# Interface mutations in a minibinder against a DinB-like protein

The target is a DinB-like domain-containing protein from Bacillales.

Target sequence: MSDSFVFQLLNKKYKKLFDLIKKCPENKREVVPEGFKNSIHWQIGHILYSTENHVIRLSDQNKVLPENYQTFFGYGTKPLDWKEVVPKWDKLIEQLKEQLVYIHDTCSDKLDTPVKENFIKANTIGELLIYNISHVSEHIGVIISMIKVLNDFKSPN

Starting binder sequence: LDAALRALAAPMTIRQIERLADPLRRLGEKGDEEAKAQARFLYRIIVEKLEDGEGVDPDDDDDDDDD

All structures and effects on binding described here are computational predictions rather than experimental measurements.

## 1. Asp57 to Thr, Asp60 to Glu

Mutating binder Asp57 to Thr and Asp60 to Glu is expected to hurt binding severely. In the starting design, neither loop residue Asp57 nor Asp60 in helix 4 holds a steady contact with the target. The variant cannot be placed reliably, and the original contacts do not explain why. The starting design remains the current lead.

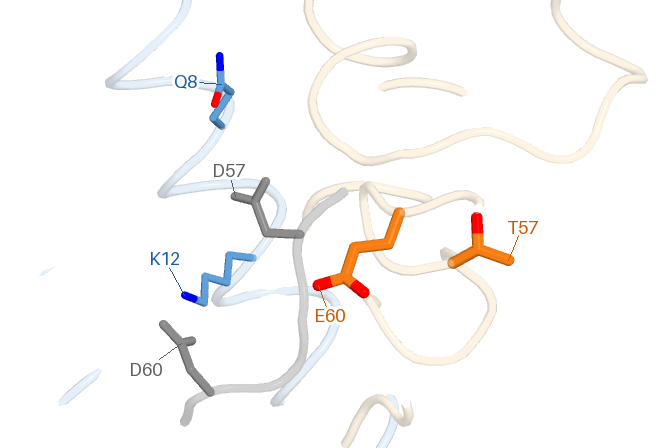
Asp57 to Thr and Asp60 to Glu are overlaid on the earlier pose, with old side chains in gray, new ones in orange, and target Gln8 and Lys12 in blue. Dashes in these pictures mark polar contacts in a single prediction; the description keeps to bonds found in a majority of the models.

## 2. Arg25 to Phe, Arg26 to Asp, Glu51 to Lys

Together, Arg25 to Phe, Arg26 to Asp and Glu51 to Lys are expected to hurt. In the current lead, both helix 2 arginines form salt bridges with target Asp109, while Glu51 in helix 3 pairs with target Lys97. The variant has no dependable modelled position and is dropped. Removing these charge pairs and bringing like charges together is a plausible cause.

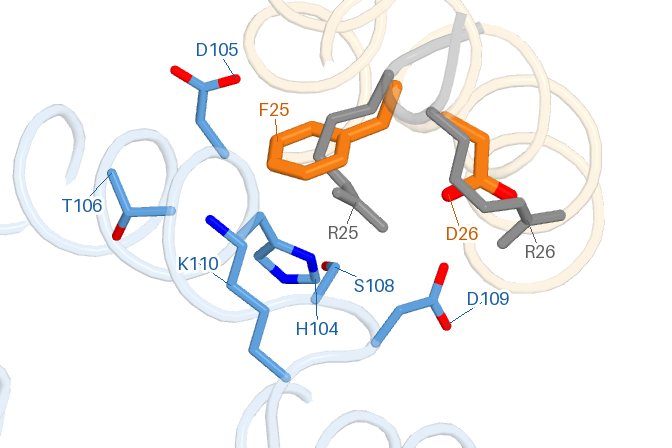
Arg25 to Phe and Arg26 to Asp are overlaid on the earlier pose near target Asp105, Ser108, Asp109 and Lys110.

## 3. Gln38 to Ala, Asp52 to Leu, Gly55 to Glu

The combination of Gln38 to Ala, Asp52 to Leu and Gly55 to Glu is expected to help, and it becomes the current lead. Position 38 makes no lasting target contact, and position 52 only grazes target Lys22 with either side chain. The new Glu55 brushes target Lys15, and its loop neighbour Val56 now rests against target Asn11 and Lys12. Replacing a flexible glycine may settle the loop, although no mutation is tested alone.

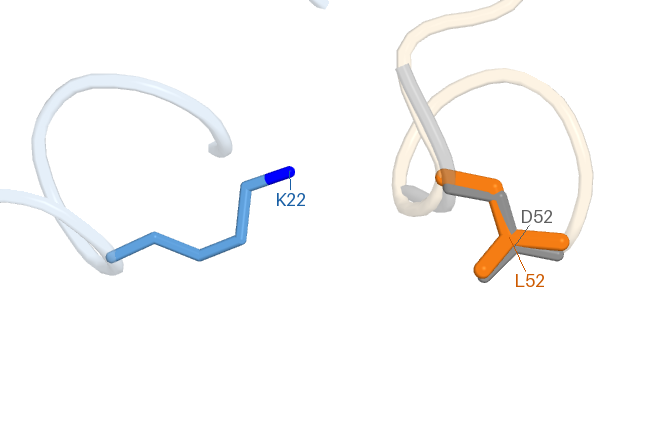
Asp52 to Leu is shown beside target Lys22.

## 4. Arg19 to Lys, Glu29 to Ser

Little change in binding is expected from Arg19 to Lys and Glu29 to Ser, both in helix 2. Their respective salt bridges to target Asp3 and Lys110 disappear, while binder Arg26 gains packing against target Asp109. Either the bridges contribute little or the new packing offsets their loss. The current lead is retained.

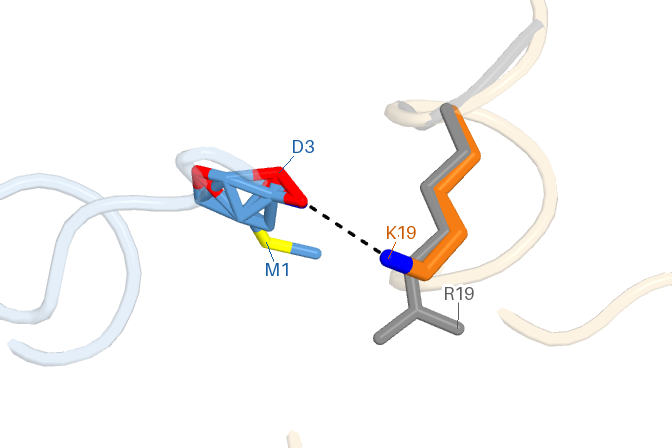
Arg19 to Lys is shown with target Met1 and Asp3.

## 5. Arg26 to Glu, Tyr43 to Arg

Changing Arg26 to Glu and Tyr43 to Arg is expected to hurt. In the current lead, Arg26 pairs with target Asp109, and Tyr43 in helix 3 lies against target His104 and Asp105. No trustworthy arrangement emerges for the variant, which is set aside. As in variant 2, an acid at position 26 may repel target Asp109, and losing the aromatic ring could add to the cost.

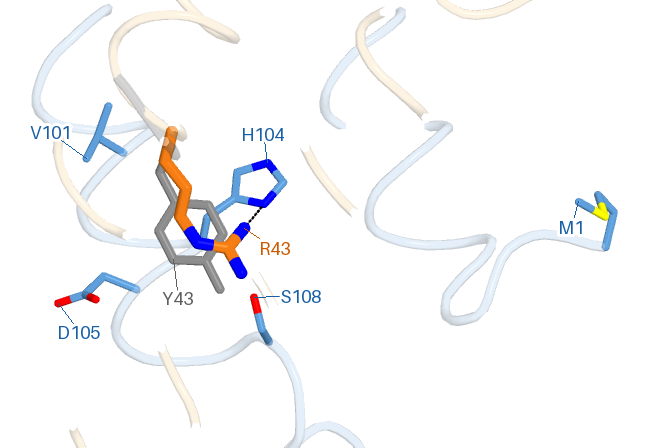
Tyr43 to Arg appears among target Val101, His104, Asp105 and Ser108.

## 6. Glu51 to His, Asp60 to Tyr

Glu51 to His with Asp60 to Tyr is expected to hurt, so neither is kept. His51 preserves the packing against target Phe18 and Lys97 and the backbone hydrogen bond to target Lys22, but lacks the salt bridge to that same Lys97. Position 60 has no stable contact in either form. The missing charge pair probably outweighs new links from binder Leu52 and Asp63 to target Lys22 and Lys12, respectively.

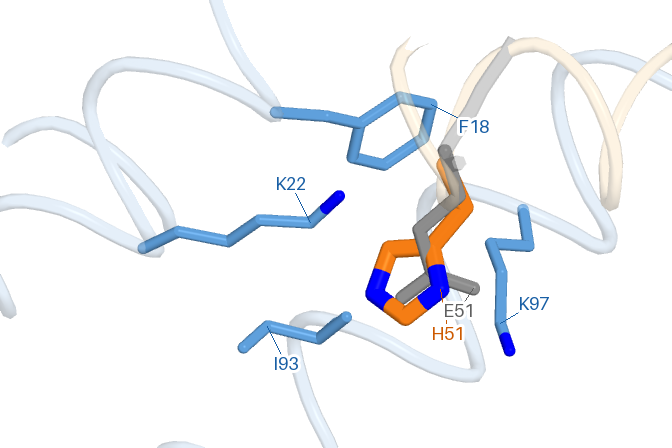
Glu51 to His is shown with target Phe18, Lys22, Ile93 and Lys97.

## 7. Asp22 to Asn, Asp65 to Ala

Mutating Asp22 to Asn and Asp65 to Ala is expected to help. Asp22 in helix 2 hydrogen-bonds to the backbone of target Ser2 but sits near the like charge of target Asp109, whereas neutral Asn22 just brushes target Ser108 and Asp109. In helix 4, Ala65 gives up a salt bridge to target Lys16. Relief of repulsion may more than repay the lost bonds. Both mutations enter the current lead.

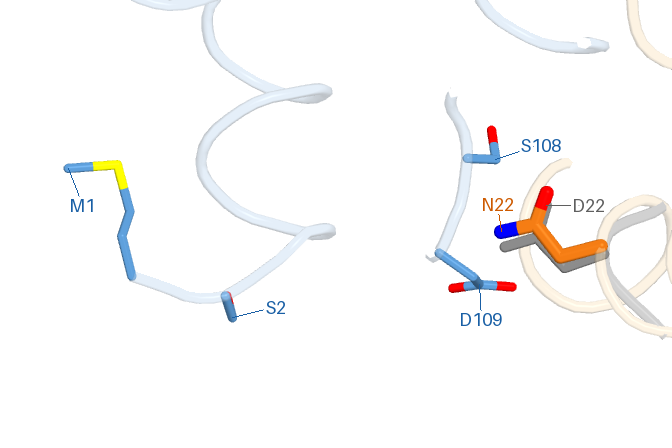
Asp22 to Asn is shown near target Met1, Ser2, Ser108 and Asp109.

## 8. Leu1 to Ser, Asp57 to Thr, Asp60 to Glu

Leu1 to Ser, Asp57 to Thr and Asp60 to Glu are jointly expected to help and are carried forward. Thr57 turns a glancing contact with target Lys12 into a hydrogen bond, while position 60 loses its packing and salbridge contacts with that lysine. Binder Asn22 now packs against target Asp109, and position 1 stays unengaged. The mutations at 57 and 60 are those predicted to be so damaging in variant 1, so their effect appears to depend on the intervening mutations or on Ser1.

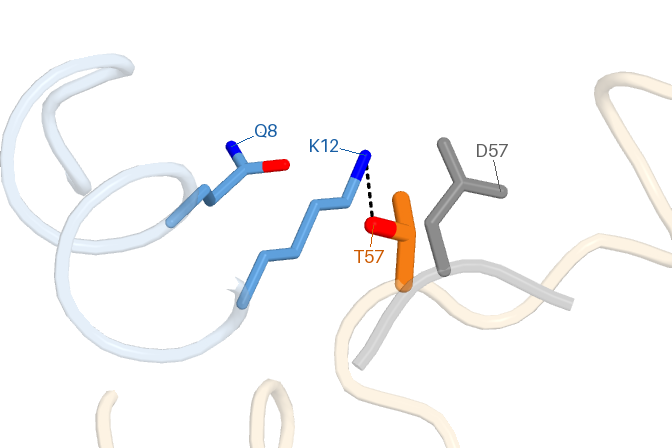
Asp57 to Thr is shown with target Gln8 and Lys12.

## 9. Ala37 to Arg, Glu55 to Pro

Pairing Ala37 to Arg with Glu55 to Pro is expected to help, making this variant the current lead. Position 37 in helix 3 has no persistent target contact before or after. Pro55 gives up a salt bridge to target Lys15 and only skims it, but the backbone of binder Glu54 gains a hydrogen bond to that lysine. Proline restricts backbone motion and may hold the loop in a suitable shape.

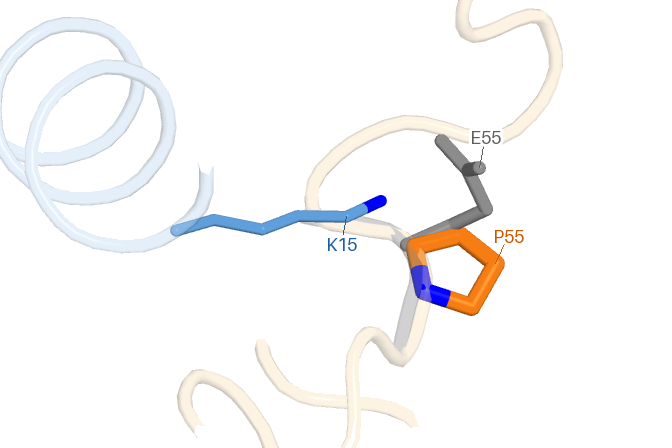
Glu55 to Pro is shown beside target Lys15.

## 10. Tyr43 to Leu, Leu52 to Asp, Asp63 to Trp

Introducing Tyr43 to Leu, Leu52 to Asp and Asp63 to Trp is expected to hurt. Leu43 still meets target His104 and Asp105 and adds target Val101, but binder Arg25 loses its hydrogen bond to the backbone of target Ser108, along with an unfavourable approach to target Lys110. Position 52 still grazes target Lys22, and position 63 remains unengaged. Leucine may be a poor substitute for the flat ring, though restoring Asp52 could also matter. The current lead stands.

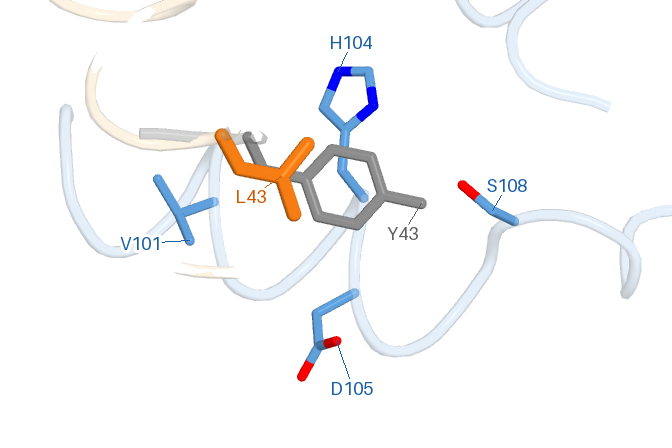
Tyr43 to Leu is shown against target Val101, His104, Asp105 and Ser108.

## 11. Leu50 to Asp, Glu60 to Gln

Leu50 to Asp and Glu60 to Gln are expected to hurt greatly and are discarded. In the current lead, Leu50 in helix 3 nestles against target Asn11, Lys15 and Phe18, and Glu60 forms a salt bridge with target Lys15. The variant's placement is too uncertain to yield contacts. A short, charged side chain probably suits this packing site poorly, and neutralising Glu60 may compound the loss.

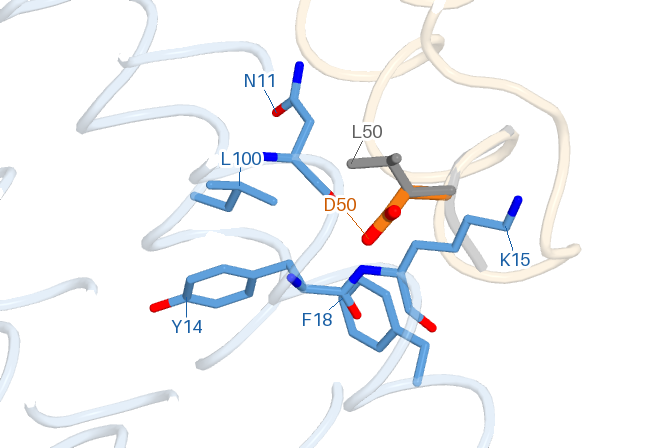
Leu50 to Asp is overlaid on the earlier pose among target Asn11, Tyr14, Lys15, Phe18 and Leu100.

## 12. Glu18 to Val, Asn22 to Asp, Asp67 to Asn

Combined, Glu18 to Val, Asn22 to Asp and Asp67 to Asn are expected to hurt. Val18 in helix 2 loses the hydrogen bond to target Asn11, Asp22 again brings negative charge near target Asp109, and Asn67 loses a faint contact with target Lys148. Binder Tyr43 gains packing against target Val101, apparently too little to compensate. Renewed repulsion at position 22 would agree with variant 7. The current lead is unchanged.

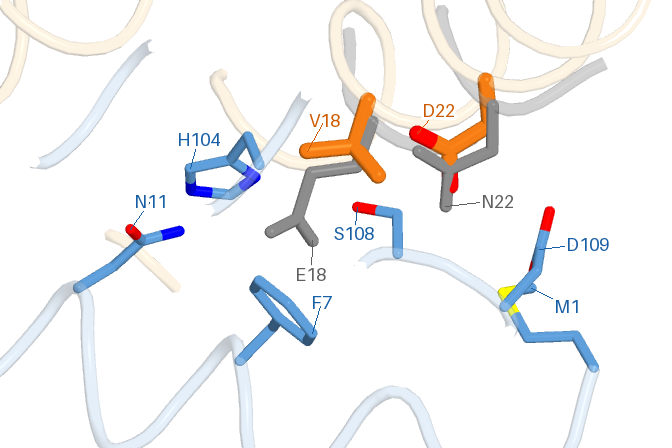
Asn22 to Asp and Glu18 to Val are shown with target Phe7, Asn11, His104, Ser108 and Asp109.

## 13. Ile46 to Val, Asp59 to Glu

With Ile46 to Val and Asp59 to Glu, binding is expected to stay about the same. Ile46 in helix 3 lightly touches target Asn11 and His104, and valine reaches only the histidine. Loop position 59 has no steady partner either way. These conservative, peripheral mutations seem tolerated, but new contacts from binder Glu18 to target His104 and binder Arg40 to target Val101 bring no evident gain. Neither mutation is adopted.

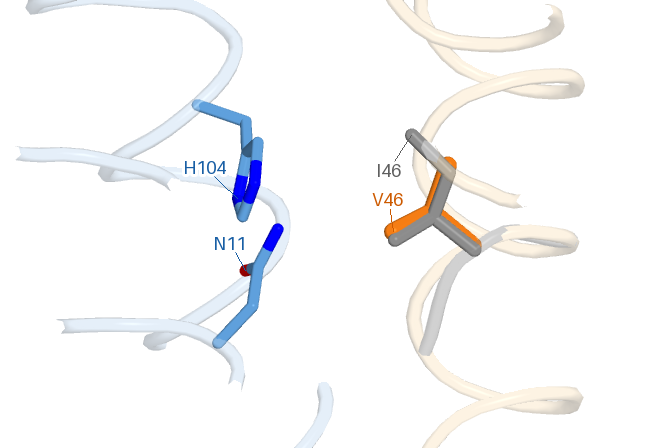
Ile46 to Val is shown near target Asn11 and His104.

## 14. Arg15 to Ser, Glu18 to Val, Leu24 to Tyr

The helix 2 mutations Arg15 to Ser, Glu18 to Val and Leu24 to Tyr are expected to make little difference and are not retained. Val18 trades the hydrogen bond to target Asn11 for light contacts, position 15 still skims target Gln8, and position 24 stays unengaged. Binder Ile14, Asn22 and Tyr43 gain contacts with target Asn11, Ser108 and Val101, respectively, while binder Val47 loses its packing against target Phe18. Tolerance of Val18 here points tentatively to Asp22 as the liability in variant 12.

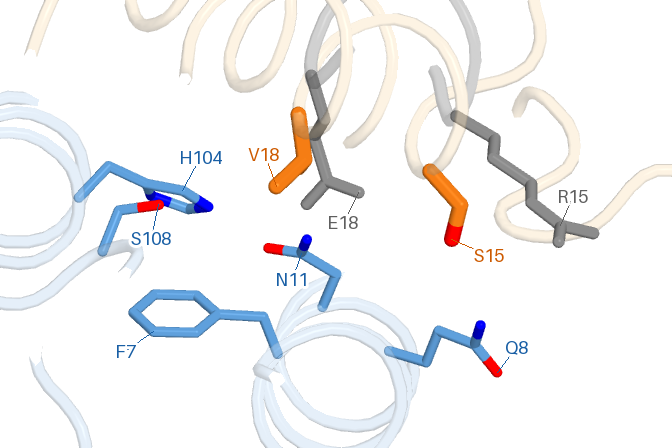
Glu18 to Val and Arg15 to Ser appear with target Phe7, Gln8, Asn11, His104 and Ser108.

## 15. Arg44 to Asp, Val56 to Ile

Changing Arg44 to Asp and Val56 to Ile is expected to hurt severely. In the current lead, Arg44 in helix 3 leans on target Val101, and Val56 fits against target Gln8, Asn11 and Lys12. The variant finds no convincing position and is rejected. Aspartate lacks arginine's reach and reverses its charge beside a target helix bearing several acids, while isoleucine might crowd the loop. Either could be responsible.

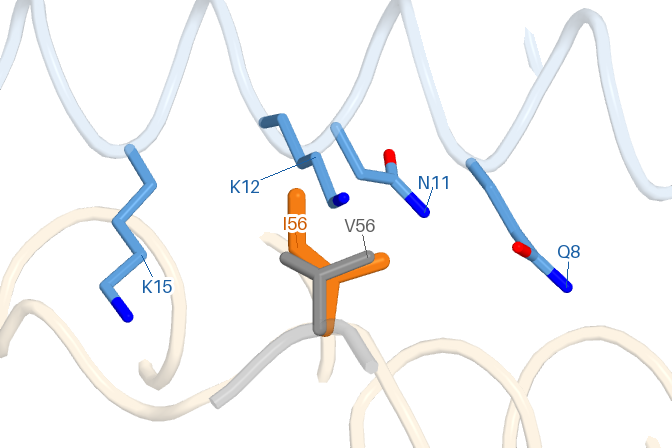
Val56 to Ile is overlaid on the earlier pose beside target Gln8, Asn11, Lys12 and Lys15.

## 16. Tyr43 to Ile, Leu52 to Ser

Tyr43 to Ile together with Leu52 to Ser is expected to hurt, leaving the current lead in place. Ile43 keeps contact with target His104 and gains target Val101, but no longer packs against target Asp105. Ser52, like leucine, hardly reaches target Lys22. A preference for tyrosine would fit variants 5 and 10 as well, although every replacement at position 43 comes with other mutations.

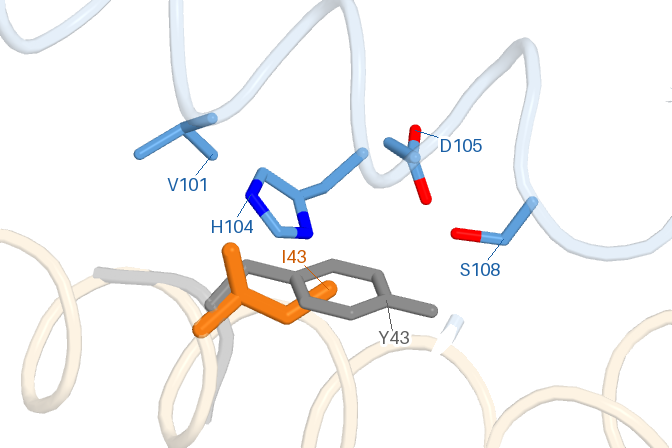
Tyr43 to Ile is shown against target Val101, His104, Asp105 and Ser108.

## 17. Glu18 to Lys, Val47 to Ala

Glu18 to Lys and Val47 to Ala are expected to help, and both are kept. In place of a hydrogen bond to target Asn11, Lys18 packs against target Phe7 and His104 and hydrogen-bonds to target His104 and Ser108. In helix 3, Ala47 keeps contact with target Lys97 but gives up target Phe18, Leu100 and Val101. Nearby, binder Arg44 gains a salt bridge to target Glu94, and binder Arg40 and Tyr43 gain packing against target Asp105 and Val101, respectively. The benefit may come from lysine's long chain and terminal amine, from alanine letting the helix settle closer, or from both.

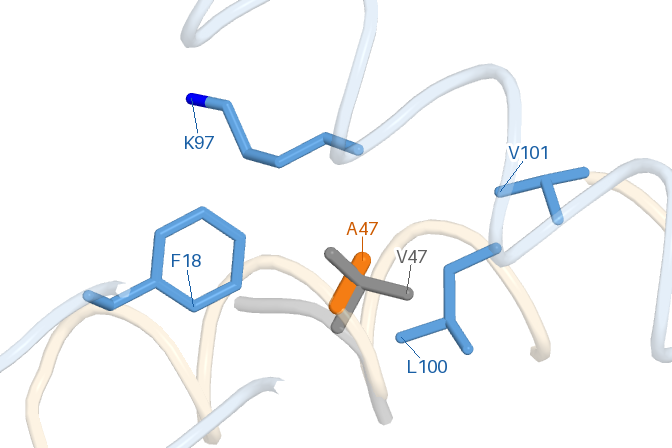
Val47 to Ala is shown with target Phe18, Lys97, Leu100 and Val101.

## The resulting design

Variant 17 is the best design overall. Its interface is modelled with confidence, and it is predicted to bind far better than the starting design.

Final binder sequence: SDAALRALAAPMTIRQIKRLANPLRRLGEKGDEEAKRAARFLYRIIAEKLELGEPVTPDEDDDDADD

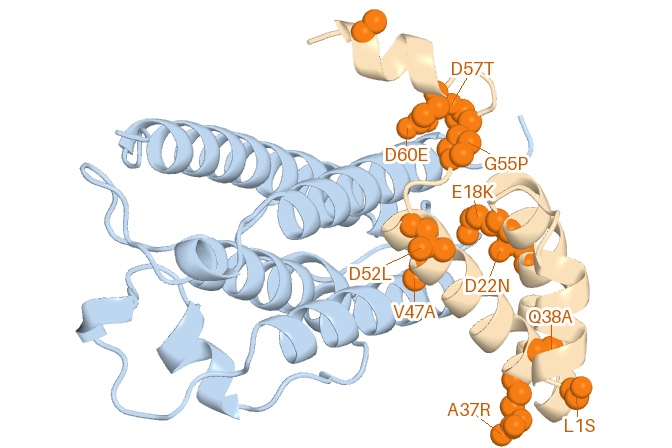
The whole final complex shows the target in pale blue and the binder in pale orange, with side chains that differ from the start as orange spheres.

## What the target wants from a binder

Because the mutations come in groups, preferences at single positions are inferences. On binder helix 2, the predictions favour arginines at 25 and 26 to pair with target Asp109, a neutral residue at 22, and lysine at 18 reaching target Phe7, His104 and Ser108. The salt bridge from binder Glu29 appears dispensable.

On helix 3, they favour tyrosine at 43 against target His104 and Asp105, hydrophobic leucine at 50 against target Phe18, and glutamate at 51 opposite target Lys97. Arginines at 40 and 44 complement target Asp105 and Glu94. Alanine suffices at 47 alongside binder Lys18, and leucine seems preferable at 52 despite its slight contact.

In the following loop, the favoured pattern is proline at 55, valine at 56 and threonine at 57, facing target Gln8, Asn11, Lys12 and Lys15, with binder Glu60 pairing with that last lysine.

The predictions argue against acids at binder positions 22, 26, 44 and 50, against replacing binder Tyr43, and against removing the negative charge at position 51.